Designing a nanobody against an Rpn family nuclease

The target is an Rpn family recombination-promoting nuclease/putative transposase from Oscillatoriales.

Target sequence: MNAELSQKDAEIFQKDAQIKQGLLLGIEMGLKFRFGDEAVGILSEISAINDVKLLQEIISQIYQISSTDELRKLYIE

Starting nanobody, numbered sequentially along the chain: EVQLVESGGGVVQPGGSLRLSCVASRIPLGLSYMAWYRQTPGNQRDWLATIFSFGLTDYADSVKGRFTVSRDNAKNTVYLQMNSLRPEDTALYYCRDTVFGYWGQGTLVTVSS

The predicted pose of the binder on its target:
Amino acid sequence: MNAELSQKDAEIFQKDAQIKQGLLLGIEMGLKFRFGDEAVGILSEISAINDVKLLQEIISQIYQISSTDELRKLYIE
Amino acid sequence: EVQLVESGGGVVQPGGSLRLSCVASRIPLGLSYMAWYRQTPGNQRDWLATIFSFGLTDYADSVKGRFTVSRDNAKNTVYLQMNSLRPEDTALYYCRDTVFGYWGQGTLVTVSS
């Protein structure tokens, strides 16, 4: 039980990190396309987010917002 | 196992330059967000710079204009070019994969006259 659970927990962690990496790559591309280098500060903030559902919401909004400040409202307060 | 190995630290006079390297095994650095941190005794690790997968870079105000982060994907290596070094830059320098959370063991930089 302990070794099997530890192995399963490690597999889930690795899978979640891979999903996070893919979402962050998409967010980076979208931010760079829309806002260029000025987006680097918000990308640094977003890269610290571990919540996959929040990252999914962020990537869905990138092409609908008018400024990076609007995107910050999704994950700050 | 994933390993991050920093090198290039040493002793340098104020105003001098050093280039640090961070070589990764078993993780492609070109797909990771790689960051540099430094630590002085008794303090937390301070973020210095991040390089993102598609060429964006970000810097702490304390090093902006003096330090440059770069990457060579063919060598799976991230660099930190440190210019105009000051005594307050004396620290143990770490690289980190911010997505998977791996840390290197650190390389010591001493800036003294």

All structures and binding outcomes here are computed predictions, not measurements.

1. The binder's Thr57, in CDR2, only grazes target Val40. Would the T57V variant be preferred over the starting design, our reference, for engaging the target? Prediction: No; neither binds better. Valine grazes Val40 too, suggesting that the threonine hydroxyl matters little. The reference stays.

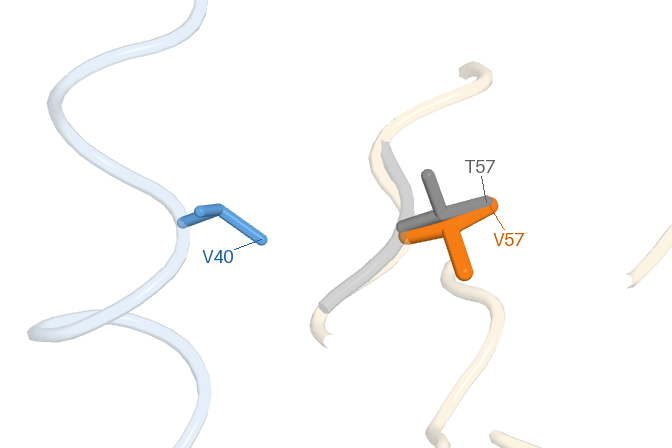
T57V beside target Val40, with the old side chain gray, the new one orange and the target blue. These views use one predicted model apiece and draw its polar contacts as dashes; only those that persist from model to model count as bonds in the text.

2. Binder Leu31 makes a backbone hydrogen bond to target Gln21, and Tyr102 brushes target Gln14. Binder Phe54 rests against target Leu25, Glu28 and Met29, with backbone hydrogen bonds to Glu28 and Lys32. Would L31Y+F54T+Y102N be a step backward? Prediction: Yes, binding worsens. No reliable pose emerges, so the cause is unclear.

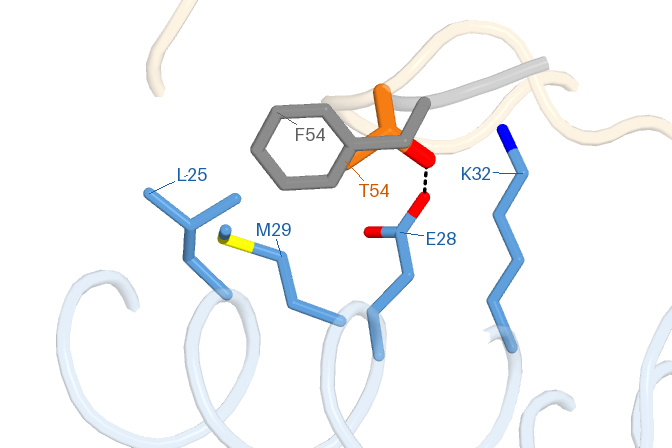
F54T with target Leu25, Glu28, Met29 and Lys32.

3. Binder Tyr33, in CDR1, lies against target Leu24, Glu28, Leu43 and Ser47, hydrogen-bonding to Glu28 and the Leu24 backbone. Binder Leu56 meets target Asp37 and Val40. Would Y33P+L56Y+Y102L disrupt binding? Prediction: Yes, binding is weakened. The binder's placement is uncertain, though proline could hardly replace tyrosine's broad ring and hydrogen bonds.

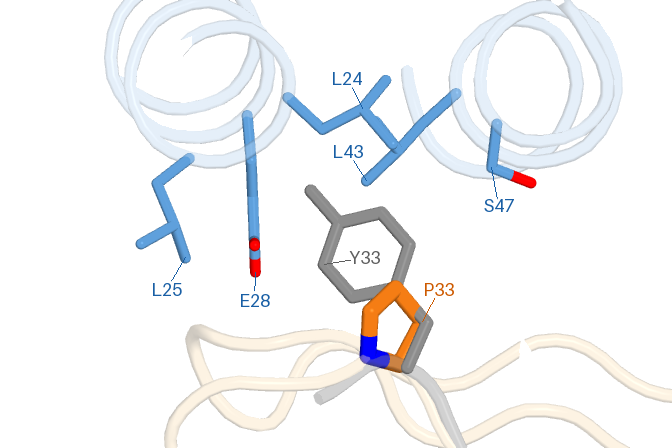
Y33P overlaid on the reference pose, near target Leu24, Glu28 and Leu43.

4. Binder Phe100, in CDR3, sits against target Ala17 and Gln21. Would F100H be preferred over the reference? Prediction: No, the reference binds better. There is no dependable pose, but this single change suggests that the site favors a hydrophobic ring over a smaller, polar one.

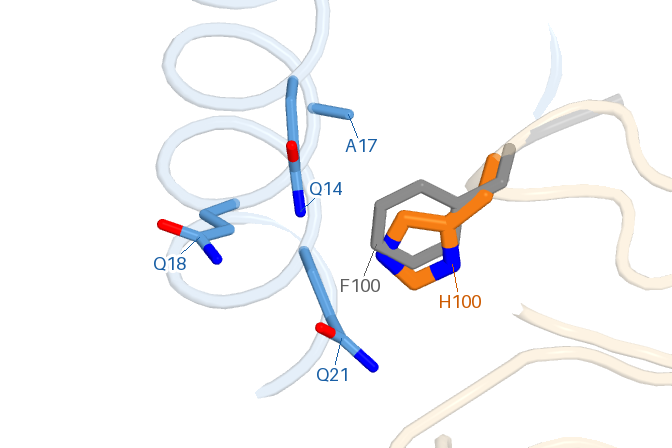
F100H with target Gln14, Ala17, Gln18 and Gln21.

5. Binder Tyr33 and Phe54 both contact target Glu28 and nearby hydrophobic residues, while Thr57 is peripheral. Would Y33M+F54V+T57Y set this binder back? Prediction: Yes, binding worsens. The new contacts are unresolved; removing two interface rings at once may cost too much packing.

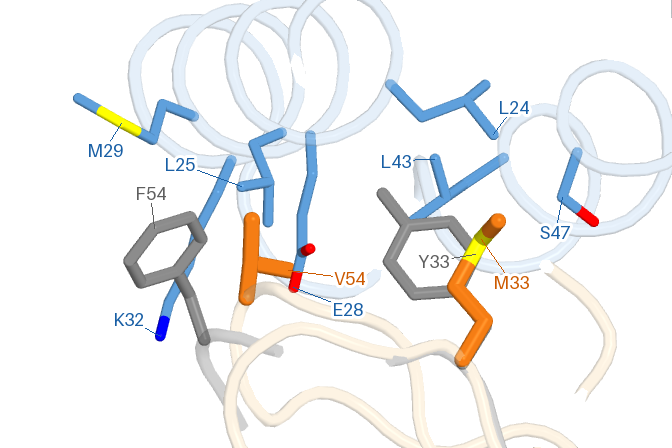
F54V and Y33M overlaid on the reference pose, near target Leu24, Glu28 and Met29.

6. Binder Asp58 touches target Val40 and hydrogen-bonds to Ser44. Binder Val99 meets target Gln21, and Phe54 covers the patch around target Met29. Would F54W+D58G+V99F disrupt binding? Prediction: Yes, binding suffers. Without a trustworthy pose, added bulk and loss of the aspartate's hydrogen bond are both possible causes.

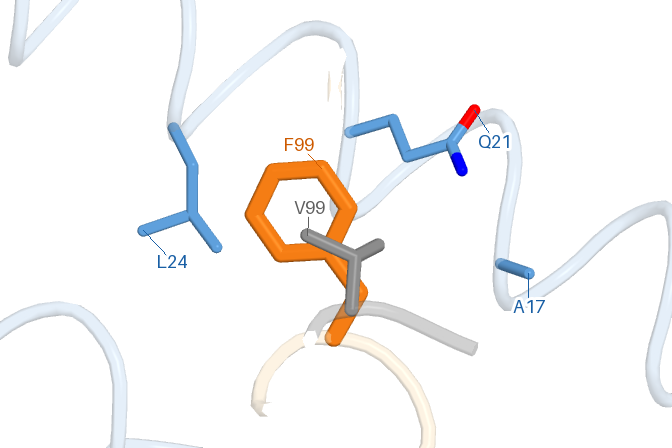
V99F with target Ala17, Gln21 and Leu24.

7. Binder Gly55 skims target Glu28 and Lys32, which Phe54 also contacts, while binder Leu31 bonds to target Gln21. Would L31S+F54Y+G55E be favored for engaging the target? Prediction: No, the reference binds better. No clear arrangement appears, though a new carboxylate near target Glu28 could be repelled.

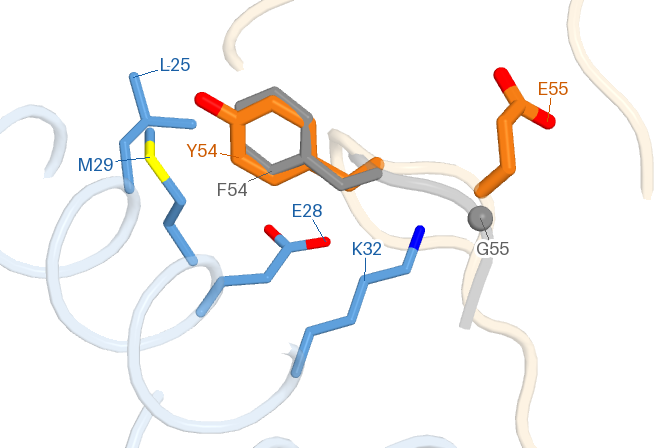
F54Y and G55E with target Leu25, Glu28, Met29 and Lys32.

8. Binder Tyr33 spans target Leu24 and Leu43, Thr57 grazes target Val40, and Val99 leans on target Gln21. Would Y33W+T57V+V99I be a step backward? Prediction: No, a large step forward, and this becomes the reference. Trp33 loses the bond to the Leu24 backbone but keeps the packing and the hydrogen bond to target Glu28. Ile99 adds contact with Leu24 and a backbone hydrogen bond to target Lys20. Binder Leu31 and Phe52 also gain contacts with target Leu25 and Glu28, respectively. Since T57V alone was neutral, fuller hydrophobic packing at 33, 99 or both is the likely reason.

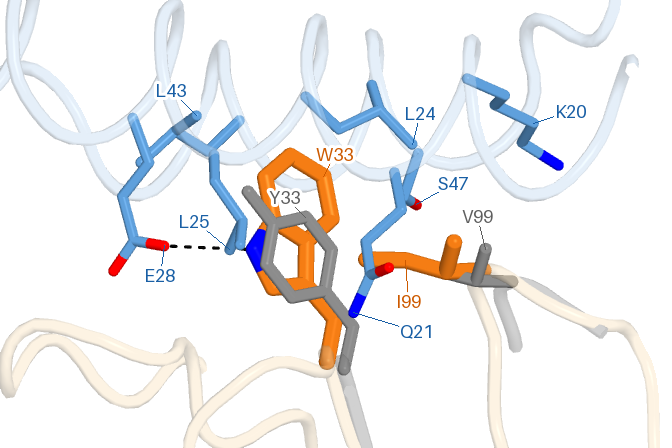
Y33W and V99I with target Lys20, Gln21, Leu24, Glu28 and Leu43.

9. Binder Ile99 now engages target Lys20, Gln21 and Leu24. Would I99Y disrupt binding? Prediction: Yes, binding weakens. Tyr99 touches target Gln21, Leu24 and Leu25, but the Lys20 bond disappears and binder Phe100 loses its contact with Gln21. The larger ring may displace its neighbor.

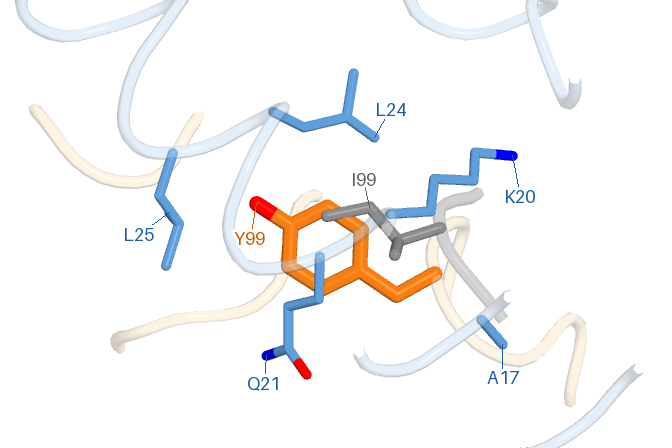
I99Y with target Lys20, Gln21, Leu24 and Leu25.

10. Binder Phe52 nestles against target Glu28, Val40, Leu43 and Ser44. Binder Asp58 bonds to that serine, and Phe100 covers target Ala17 and Gln21. Would F52H+D58E+F100M be preferred? Prediction: No, the reference binds far better. The variant cannot be placed reliably; a polar histidine may be a poor partner for Val40 and Leu43.

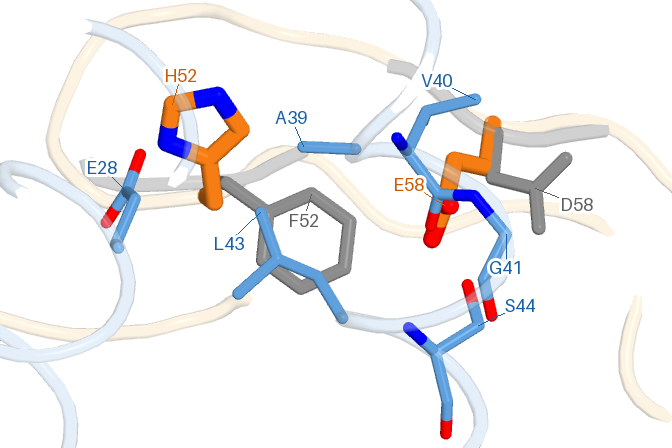
F52H and D58E overlaid on the reference pose, near target Val40, Leu43 and Ser44.

11. Binder Phe52 presses on target Val40, which Val57 only brushes, and binder Phe100 meets target Ala17. Would F52H+V57A+F100L be a step backward? Prediction: Yes, binding worsens greatly. No convincing pose results. Both phenylalanines are again replaced together, so their contributions cannot be separated.

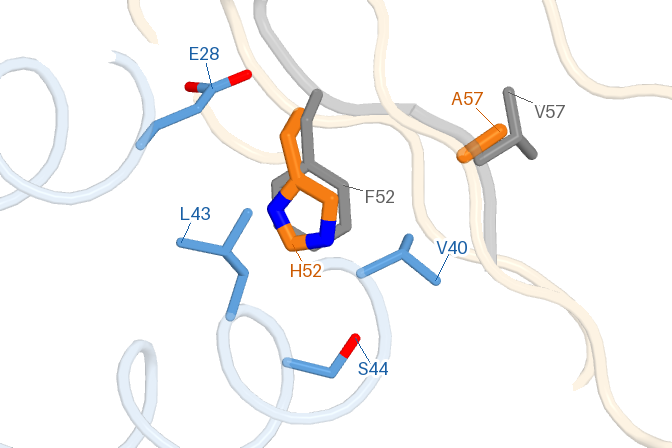
F52H and V57A with target Glu28, Val40, Leu43 and Ser44.

12. Binder Phe52, Leu56 and, more loosely, Val57 gather around target Val40. Would F52I+L56Y+V57M disrupt binding? Prediction: Yes, severely. The geometry is uncertain, but the replacements are largely hydrophobic, which suggests that shape matters here as well.

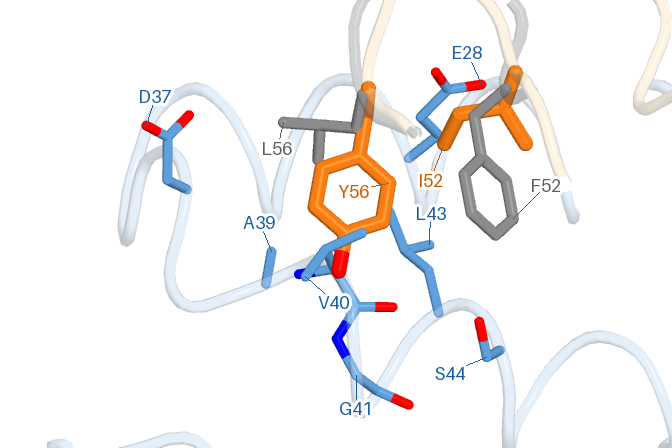
L56Y and F52I overlaid on the reference pose, near target Asp37, Val40 and Leu43.

13. Binder Thr98 lightly touches target Lys20 and Ser47, while binder Phe52 and Gly55 both lie by target Glu28. Would F52L+G55L+T98V engage the target better? Prediction: No, the reference is strongly preferred. With no settled pose, the missing ring and crowding at position 55 remain possible explanations.

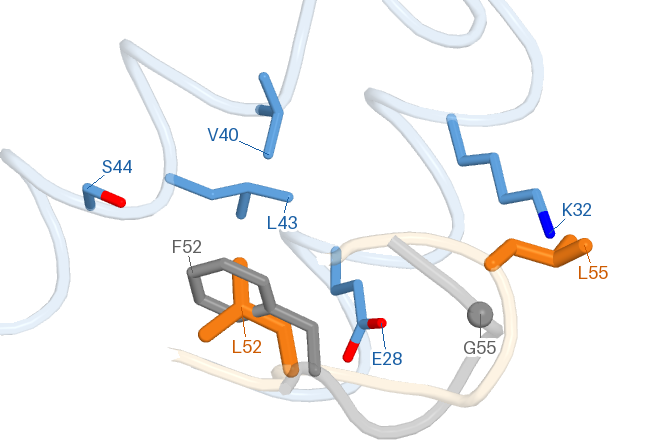
F52L and G55L overlaid on the reference pose, near target Glu28, Lys32 and Val40.

14. Binder Gly55 makes only glancing contact with target Glu28 and Lys32. Would G55V set this binder back? Prediction: Yes, binding worsens. Valine touches the same pair just as lightly, and binder Leu31 loses contact with target Leu25. Glycine may permit a loop shape that a branched residue strains.

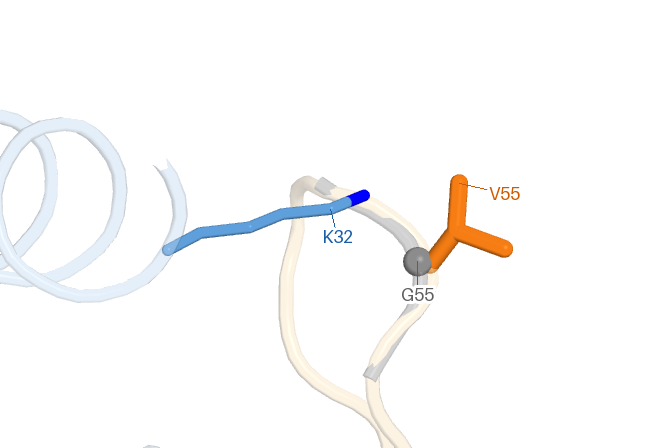
G55V beside target Lys32.

15. Binder Ser53 makes a backbone hydrogen bond to target Glu28, while binder Phe52 and Ile99 cover target Leu43 and Leu24, respectively. Would F52Y+S53N+I99S disrupt binding? Prediction: Yes, by a wide margin. The contacts cannot be assigned, but added polarity beside those leucines is a plausible cost.

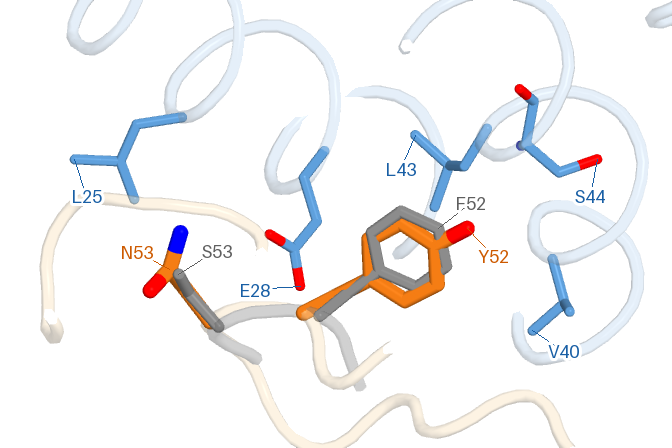
F52Y and S53N with target Leu25, Glu28, Val40 and Leu43.

16. Binder Gly101, in CDR3, has no lasting contact with the target. Would G101D be preferred over the reference? Prediction: Yes, it binds better and becomes the reference. Asp101 makes no stable contact either, and binder Leu31 loses its packing against target Leu25. The contacts do not explain the gain; reduced loop flexibility is one possibility.

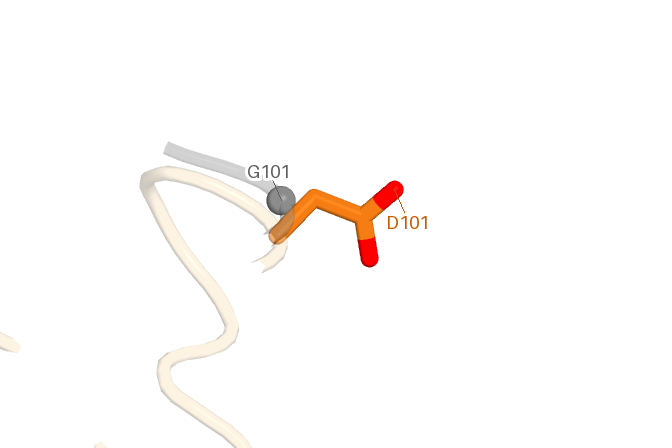
G101D, with no target residue close enough to draw.

17. Binder Phe54 contacts target Leu25, Glu28, Met29 and Lys32; binder Asp58 bonds to target Ser44; and Phe100 rests on target Ala17 and Gln21. Would F54W+D58H+F100T be a step backward? Prediction: Yes, a large one. Trp54 packs against Lys32 but loses the bond to it and the Leu25 contact. His58 keeps the Ser44 bond and adds target Gly41, while Thr100 merely skims target Phe13 and Ala17. Binder Ser53 gains a hydrogen bond to Glu28, and Ile99 loses its bond to target Lys20. Poorer packing at 100 would fit variant 4, though it is not isolated here.

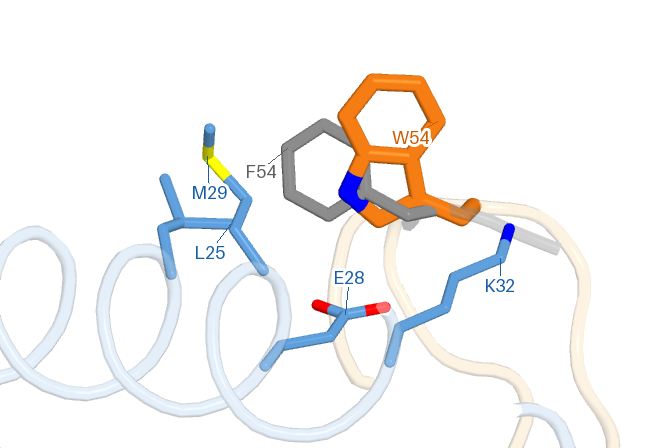
F54W with target Leu25, Glu28, Met29 and Lys32.

18. Binder Ser53 and Phe54 make backbone hydrogen bonds to target Glu28, the ring also covering Leu25 and Met29. Binder Thr98 grazes target Ser47. Would S53I+F54L+T98L disrupt binding? Prediction: No, it enhances binding and becomes the reference. Ile53 takes over the Leu25 contact, Leu54 lies against target Glu28, Met29 and Lys32, and both keep their backbone bonds. Leu98 brushes target Lys20 and Ser47. Added hydrophobic surface may outweigh two losses: binder Trp33's packing against Glu28 and Ile99's bond to Lys20.

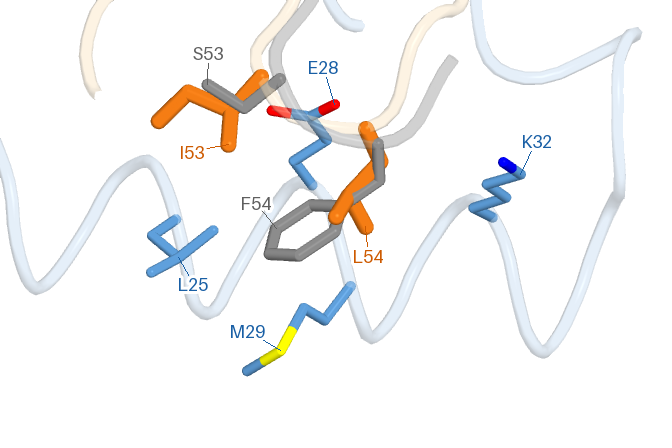
F54L and S53I with target Leu25, Glu28, Met29 and Lys32.

19. Binder Leu98 only just reaches target Lys20 and Ser47. Would L98T be preferred for engaging the target? Prediction: No, the reference binds far better. Thr98 has no persistent target contact. This reversal shows that leucine matters in the present background, although its faint contacts hardly explain so large an effect. It may support the shape of CDR3.

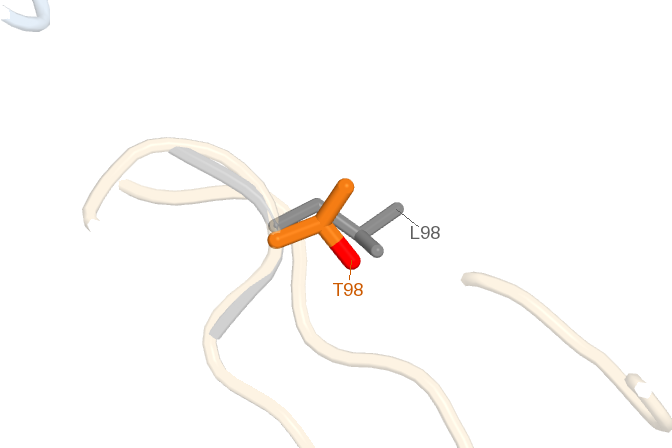
L98T with the earlier binder laid onto the new pose and no target residue close enough to draw.

The best design is variant 18, carrying Y33W+S53I+F54L+T57V+T98L+V99I+G101D. It is predicted to bind far better than the start, with moderate confidence in its modeled interface.

Final sequence: EVQLVESGGGVVQPGGSLRLSCVASRIPLGLSWMAWYRQTPGNQRDWLATIFILGLVDYADSVKGRFTVSRDNAKNTVYLQMNSLRPEDTALYYCRDLIFDYWGQGTLVTVSS

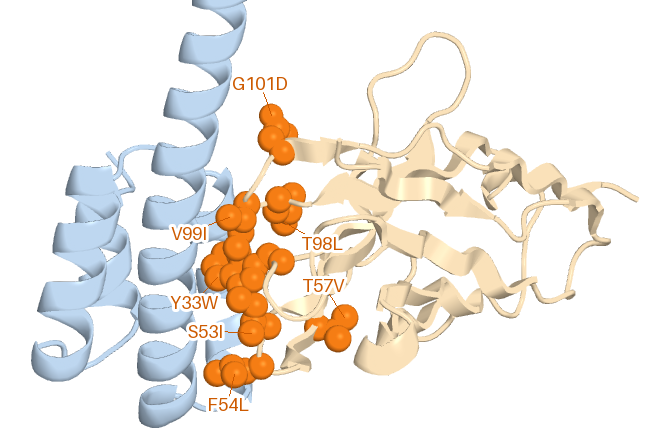
The final complex, with the target pale blue, the binder pale orange and side chains that differ from the start as orange spheres.

The predictions favor a binder that covers the target's helices with hydrophobic side chains while keeping hydrogen bonds to target Gln21, Glu28, Lys32 and Ser44. Binder Trp33 spans target Leu24 and Leu43, and binder Phe52 covers target Val40 and Leu43. Every variant replacing Phe52 fares much worse, though each also carries other changes. Aliphatic Ile53 and Leu54 suit the stretch from target Leu25 to Lys32, with binder Leu56 beside target Asp37 and binder Asp58 supplying the bond to Ser44.

In CDR3, the predictions favor leucine at 98, a medium-sized branched side chain such as isoleucine at 99, phenylalanine at 100 and aspartate at 101. Positions 98 and 101 matter despite little or no target contact. The single changes argue against valine at 55, threonine at 98, tyrosine at 99 and histidine at 100.